Mutating a minibinder against S-adenosylmethionine decarboxylase proenzyme

The target was S-adenosylmethionine decarboxylase proenzyme from a Bdellovibrionales bacterium.

Target sequence: MNLDPDMSPESEEFEHLLGLHTIVEYIGAEREVIAHASALEPILLEAVRVCGATYIDHRVNQFVPYGASGVVLIAESHISFHSWPEHCYMAMDLFTCNLSMDASGAVQYVADRIGAERFESRVLKRGF

Starting binder: GKKEELEYYYKEPIKAYKGGIELVKEQLNDPEFKGDKKAQRRSKKLLRAFQADLKDYQRLLKELQAQ

Here is the predicted structure of the unmutated complex.
């Protein structure tokens, strides 16, 4: 269910805007890529470089029989993902405290590398 | 110290790219993969990207170690 982007602007106005959280649905992805943590790991590390973030560390987990999840820690916060090869689908999110960072290039890069037919993304403002 | 911490920031991605390269090479050699030309083109493109990034990280690590 999509949230109405015109929902009260004042309810989304923050005295302290602290982060931008990009939420992505990758649809129609290549099963042979998103099934394996060992393929997704380098793809997500390159996404860090594409968006200009600073790599710190990462951890990935390979599911049985297929599928993976993981987190890449960056100085600006994180990228995380979870793939469902049986649905040709991967969820990804990118949180940054650098309000000038443009995640759109990294989102597109990942789509291209996993062979997604399309993606849907939205950006959430974080703060209080 | 700090030099060892910086080496970690390069060595971990190097391991990841090597793992990804090995996976893609195995897929490209799989006879079942041969009949899907679209998947083969995508995997070859992915392999080239991983190899380029690996070279880049290896160069950076070498430069750090030479200091």

All structures and binding outcomes here were predicted by computation, not measured.

The first mutant combined Tyr8His, Glu12Gln and Leu23Ala in the binder's first helix. Tyr8 had hydrogen-bonded to target Asp57, Glu12 lay against target Tyr55, and Leu23 covered target His36, Ser38 and Ala39. Predicted binding was reduced, and the starting design remained the incumbent, the best so far. No reliable pose emerged. Shortening Leu23 may have left a gap, but the mutations could not be judged separately.

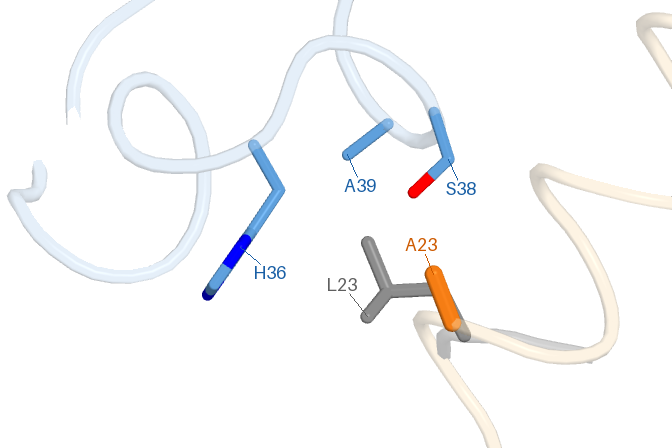
Leu23Ala beside target His36, Ser38 and Ala39, with the old side chain gray, the new one orange and target residues blue. The close-ups each come from a single predicted structure, whose polar contacts are dashed; the text counts only contacts that most of the models share.

Next came Gly19Leu and Phe33Tyr. Gly19 had grazed target Ser38, while Phe33, in the binder's loop, rested on target Glu32. Predicted affinity decreased sharply, with no dependable placement of the binder. A leucine may not have fitted where glycine brought the helix so near the target.

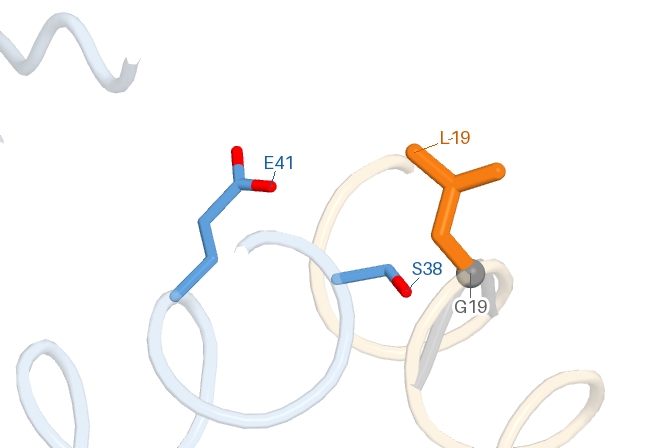
Gly19Leu, overlaid on the incumbent's pose, with target Ser38 and Glu41.

Phe33Tyr was then paired with Asp56Glu, in the second helix, where Asp56 had formed a salt bridge with target Arg49. The calculation favored this mutant, and it became the incumbent. Tyr33 kept the packing against target Glu32 and added a hydrogen bond, and binder Phe50 gained contact with target Ala39. Glu56 only brushed the arginine, so the new hydroxyl was the likelier benefit. This also cast suspicion on Gly19Leu in the previous mutant.

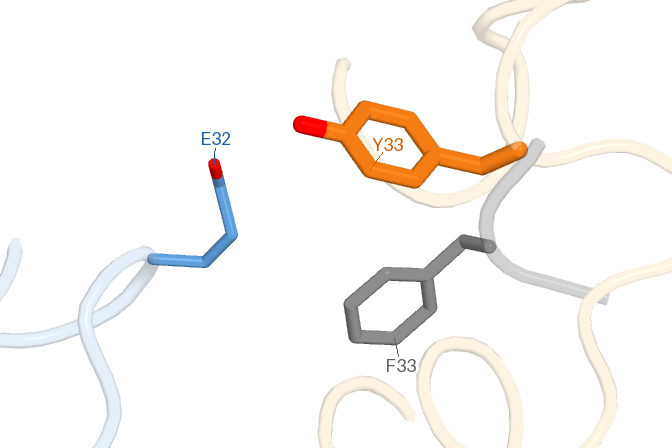
Phe33Tyr with target Glu32.

Glu12Arg, Tyr33Ser and Leu60Phe altered the contact with target Tyr55, the new bond to target Glu32, and a marginal contact with target Arg49, respectively. Predicted binding was greatly reduced and the pose was uncertain. Serine retains a hydroxyl but lacks tyrosine's reach and ring, one plausible cost among three.

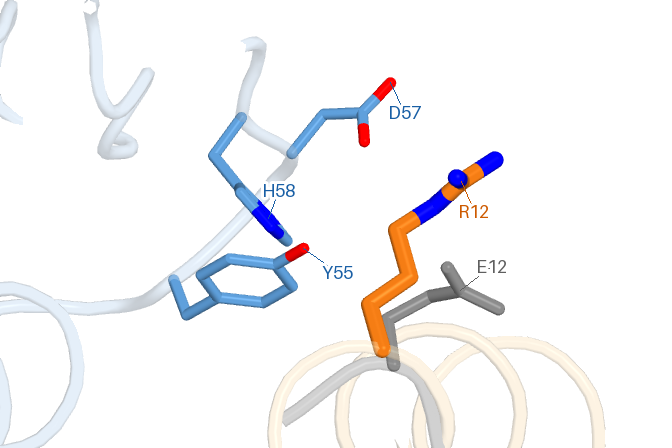
Glu12Arg, overlaid on the incumbent's pose, with target Tyr55, Asp57 and His58.

Tyr33His and Phe50Val replaced two aromatics, the first bonded to target Glu32 and the second seated on target Ala39, Pro42 and Ile43. The pair was strongly disfavored by the calculation, which found no convincing pose. Valine probably covered too little of that hydrophobic patch, and histidine may have fallen short of the glutamate.

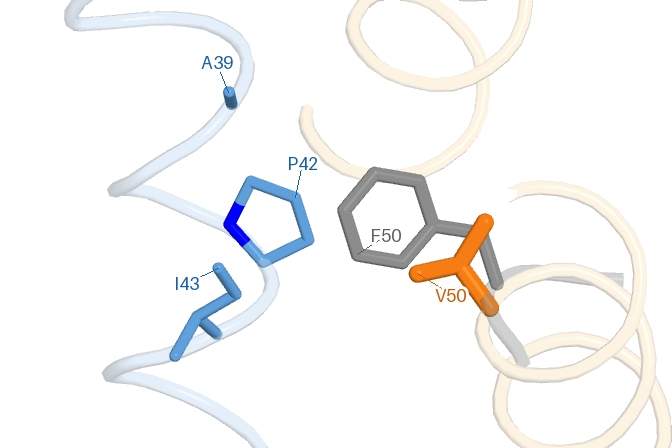
Phe50Val, overlaid on the incumbent's pose, with target Ala39, Pro42 and Ile43.

Tyr8Lys and Leu23Phe revisited the hydrogen bond to target Asp57 and the packing over target His36, Ser38 and Ala39. Predicted affinity decreased. Yet Lys8 formed a salt bridge with the aspartate, and Phe23 touched the same residues as leucine had, so the contacts did not explain the loss.

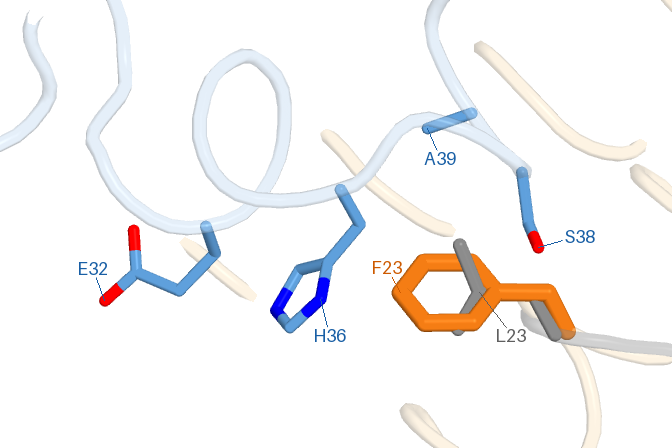
Leu23Phe with target Glu32, His36, Ser38 and Ala39.

In Glu12Asp with Leu60Lys, the original residues had leaned on target Tyr55 and skimmed target Arg49, respectively. A large drop in predicted affinity followed, without a trustworthy pose. Aspartate is shorter and less suited to a helix than glutamate, and lysine may have been repelled by the arginine.

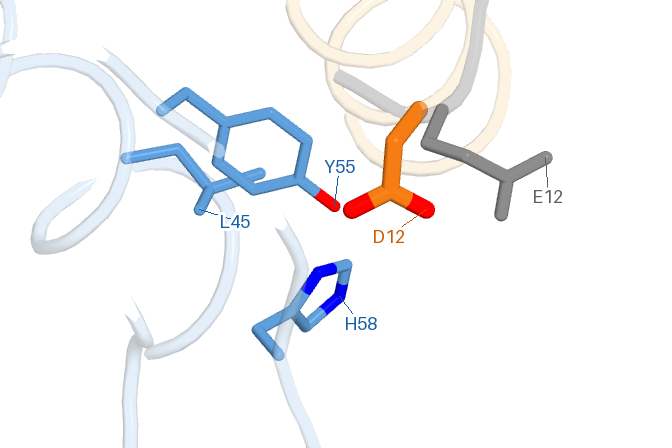
Glu12Asp, overlaid on the incumbent's pose, with target Leu45, Tyr55 and His58.

Tyr9Phe, Glu12Val and Ala16Leu all lay along one face of the first helix. Tyr9 had touched target Tyr55 and Ile56, Glu12 target Tyr55, and Ala16 target Glu41. Predicted binding was much reduced, and the binder could not be placed reliably. Leucine may have crowded the close approach that alanine allowed, so extra hydrophobicity was no assurance of fit.

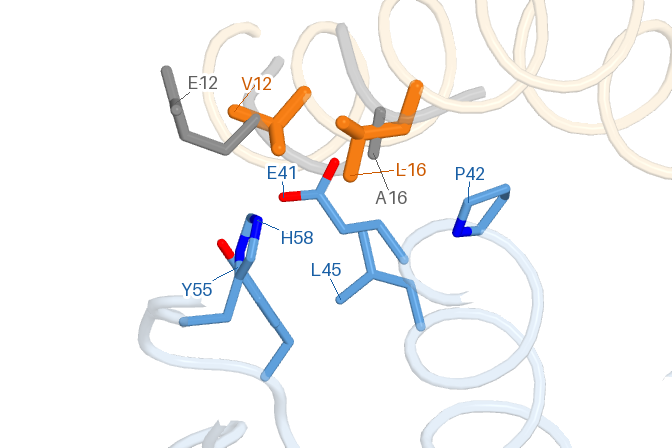
Ala16Leu and Glu12Val with target Glu41, Pro42, Leu45, Tyr55 and His58.

Gly20Ser and Leu60Glu changed two residues with only glancing contacts, Gly20 with target Ser38 and Pro42 and Leu60 with target Arg49. The calculation heavily disfavored them and left the pose unresolved. Glutamate might have been expected to suit the arginine, but even serine could have been too large at position 20.

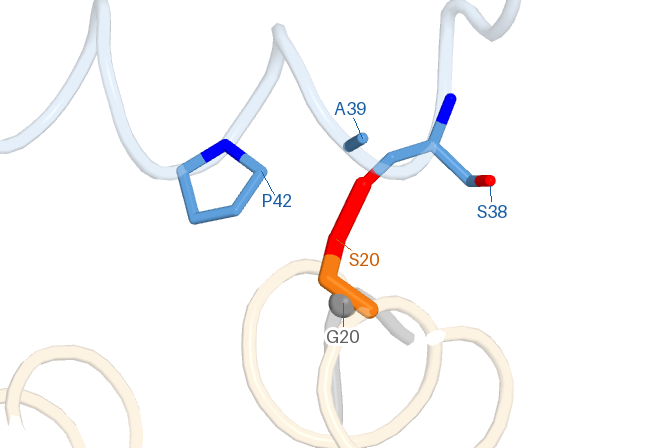
Gly20Ser with target Ser38, Ala39 and Pro42.

Leu46Ala and Leu60Gln removed two leucines from the second helix. Leu46 had nestled against target Val33 and Ile43, whereas Leu60 hardly reached target Arg49. Predicted affinity fell steeply, with no credible pose. Lost hydrophobic packing at 46 was a reasonable explanation. However, all four mutants replacing Leu60 had fared badly, so that residue may have mattered too, perhaps for the binder's own fold.

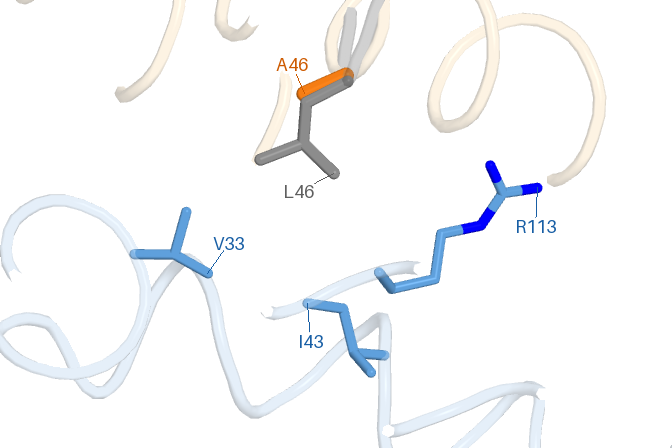
Leu46Ala, overlaid on the incumbent's pose, with target Val33, Ile43 and Arg113.

Ala16Arg came with Tyr17Phe. Ala16 had sat against target Glu41, and Tyr17 had lain on target Pro42 while hydrogen-bonding to the backbone and side chain of target Glu46. Predicted binding was severely reduced, and no clear pose was found. Phenylalanine could not make those bonds, and arginine's bulk may have outweighed any attraction to the glutamate.

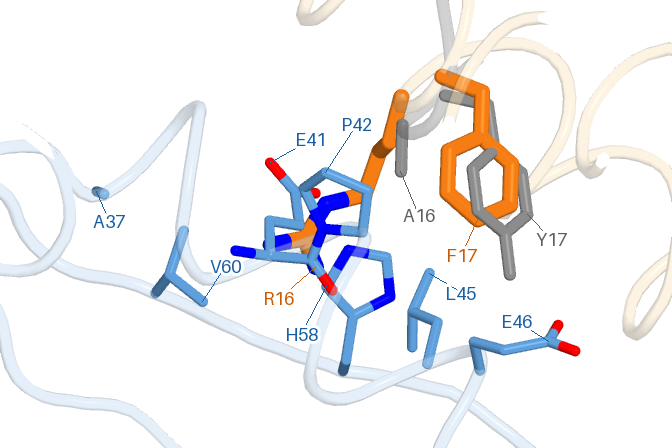
Ala16Arg and Tyr17Phe, overlaid on the incumbent's pose, with target residues including Glu41, Pro42, Leu45 and Glu46.

The next mutant carried Glu5Met, Glu12Gln and Leu64Val. Of the old residues, only Glu12 had a steady contact, with target Tyr55. Predicted binding improved, and all three were carried forward. Met5 reached target Thr54, Gln12 stayed on target Tyr55, and Val64 made no lasting contact. Binder Tyr8 traded packing on target Asp57 for Tyr55, binder Ala16 gained target Pro42, and binder Tyr17 bonded to target Tyr109. Meanwhile binder Tyr9 lost target Ile56 and binder Pro13 lost target Tyr55. Removing two negative charges may have helped against this acidic target, though no single mutation could be credited. Glu12Gln now looked an unlikely cause of the first mutant's loss.

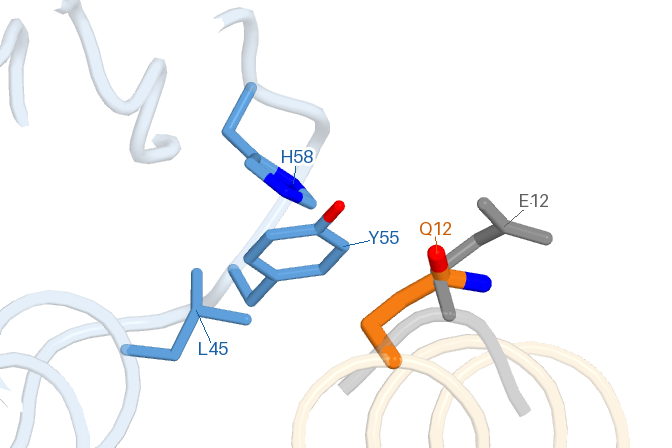
Glu12Gln with target Leu45, Tyr55 and His58.

Pro13Trp and Tyr57Lys followed. Pro13 had touched target Leu45, and Tyr57 had both packed against and hydrogen-bonded to target Glu46 and Arg49. This combination was disfavored by the calculation. Trp13 spread across target Leu45, Glu46 and Arg49, while Lys57 formed a salt bridge with the glutamate but sat near the like-charged arginine. Binder Tyr17 lost its bond to target Tyr109, and binder Ala49 lost contact with target Arg113. Neutral tyrosine probably suited the adjacent opposite charges better than lysine did.

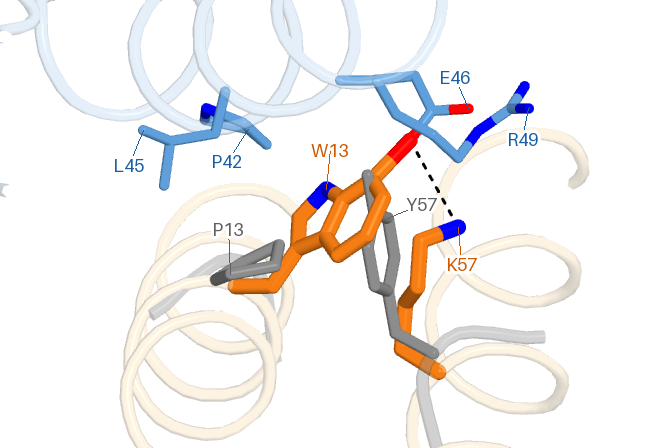
Tyr57Lys and Pro13Trp with target Pro42, Leu45, Glu46 and Arg49.

Gln12Leu, Ala16Phe and Gln27Asn were tested together. Gln12 had rested on target Tyr55, Ala16 on target Glu41 and Pro42, and Gln27 had hydrogen-bonded to the backbone of target Glu32. Predicted affinity decreased greatly, and the binder's position was indeterminate. Crowding at 16 was again plausible, and asparagine may have been too short to reach the backbone.

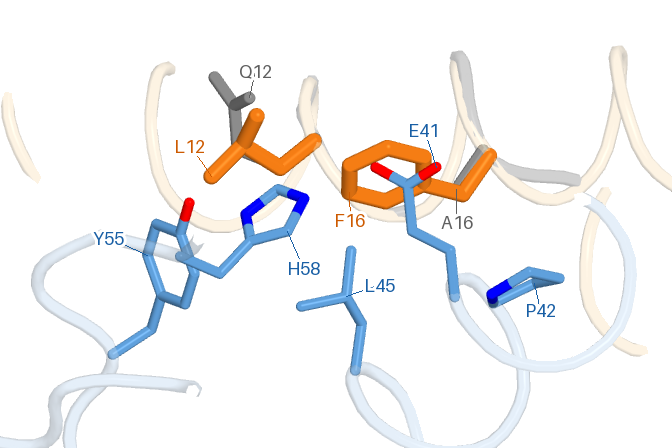
Ala16Phe and Gln12Leu, overlaid on the incumbent's pose, with target Glu41, Pro42, Leu45, Tyr55 and His58.

Another mutant combined Tyr9Gly, Gln12Met and Gln27Trp. Tyr9 and Gln12 had both contacted target Tyr55, while Tyr9 and Gln27 bonded to the backbones of target Leu45 and Glu32, respectively. Predicted binding was reduced by a wide margin. The binder shifted, with Gly9 scarcely reaching target Tyr55, Met12 still against it, and Trp27 lying on target Glu32 without the hydrogen bond. Binder Ala16, Tyr17 and Tyr57 also lost interactions with target Pro42, Tyr109 and Glu46, respectively. Removing two backbone anchors likely loosened the wider interface.

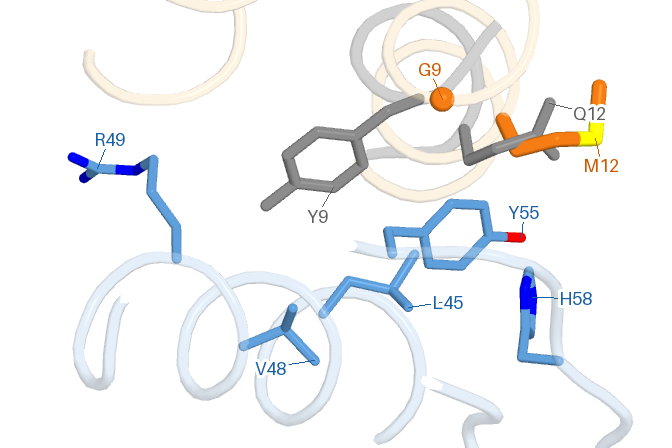
Gln12Met and Tyr9Gly with target Leu45, Val48, Arg49, Tyr55 and His58.

Tyr8Met and Tyr17Met exchanged two rings for flexible chains. Tyr8 had lain against target Tyr55, and Tyr17 had covered target Pro42 and bonded to target Tyr109. The calculation strongly disfavored the mutant and gave no firm pose. Methionine offers neither a flat face nor a hydroxyl, which probably mattered at one or both sites.

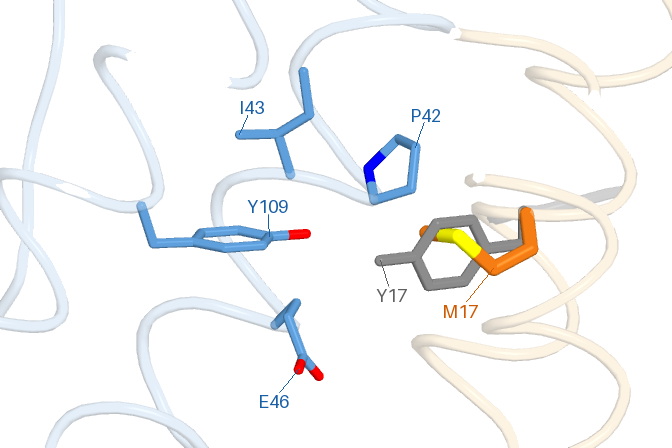
Tyr17Met, overlaid on the incumbent's pose, with target Pro42, Ile43, Glu46 and Tyr109.

Glu22Lys, in the binder's first helix, was paired with Ala39Phe in its second. Neither old residue had a steady target contact. Predicted affinity increased greatly, making this the incumbent. Phe39 packed against target Glu32, and the hydrogen bond from binder Tyr33 to that glutamate reappeared. The added ring may have steadied this corner. Lys22 made no persistent contact, but its charge reversal could have helped at a distance, and the two effects were not separated.

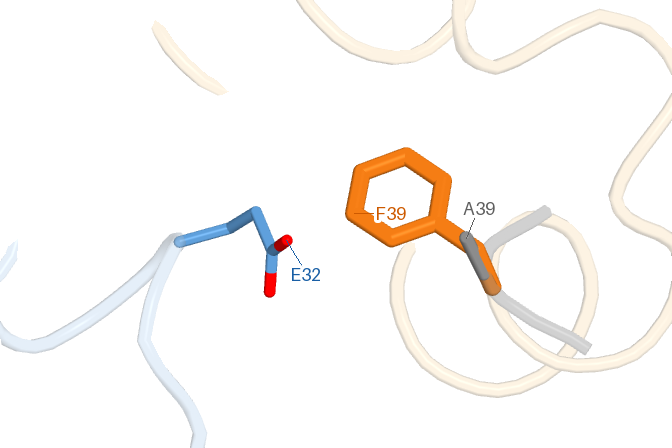
Ala39Phe with target Glu32.

That mutant was the best overall, with a confidently modelled interface and much better predicted binding than the start. It carried Glu5Met, Glu12Gln, Glu22Lys, Phe33Tyr, Ala39Phe, Asp56Glu and Leu64Val.

Final binder: GKKEMLEYYYKQPIKAYKGGIKLVKEQLNDPEYKGDKKFQRRSKKLLRAFQADLKEYQRLLKEVQAQ

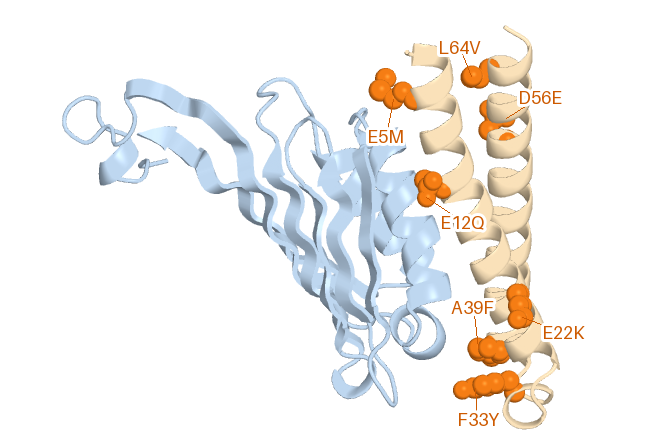
The final complex, with the target pale blue, the binder pale orange and side chains differing from the start as orange spheres.

Since every mutant carried several mutations, the preferences at individual positions remained inferences. The predictions favored a hydrophobic center, with binder Tyr17 and Phe50 over target Pro42, Phe50 also on target Ile43, and binder Leu23 against target His36 and Ala39. At one end, target Tyr55 was best met by binder Tyr8, Tyr9 and Gln12, with Tyr8 also bonding to target Asp57. At the other, target Glu32 took packing from binder Phe39 and Tyr33 and hydrogen bonds from binder Tyr33 and Gln27, while binder Arg42 paired with target Glu30. Binder Tyr57 suited the neighboring target Glu46 and Arg49.

The predictions also favored keeping binder Ala16, Gly19 and Gly20 small and retaining Pro13, Leu46 and Leu60. They argued against enlarging residues where the helix approached the target closely, removing backbone hydrogen bonds, or trading interface tyrosines for lysines, even when a salt bridge resulted.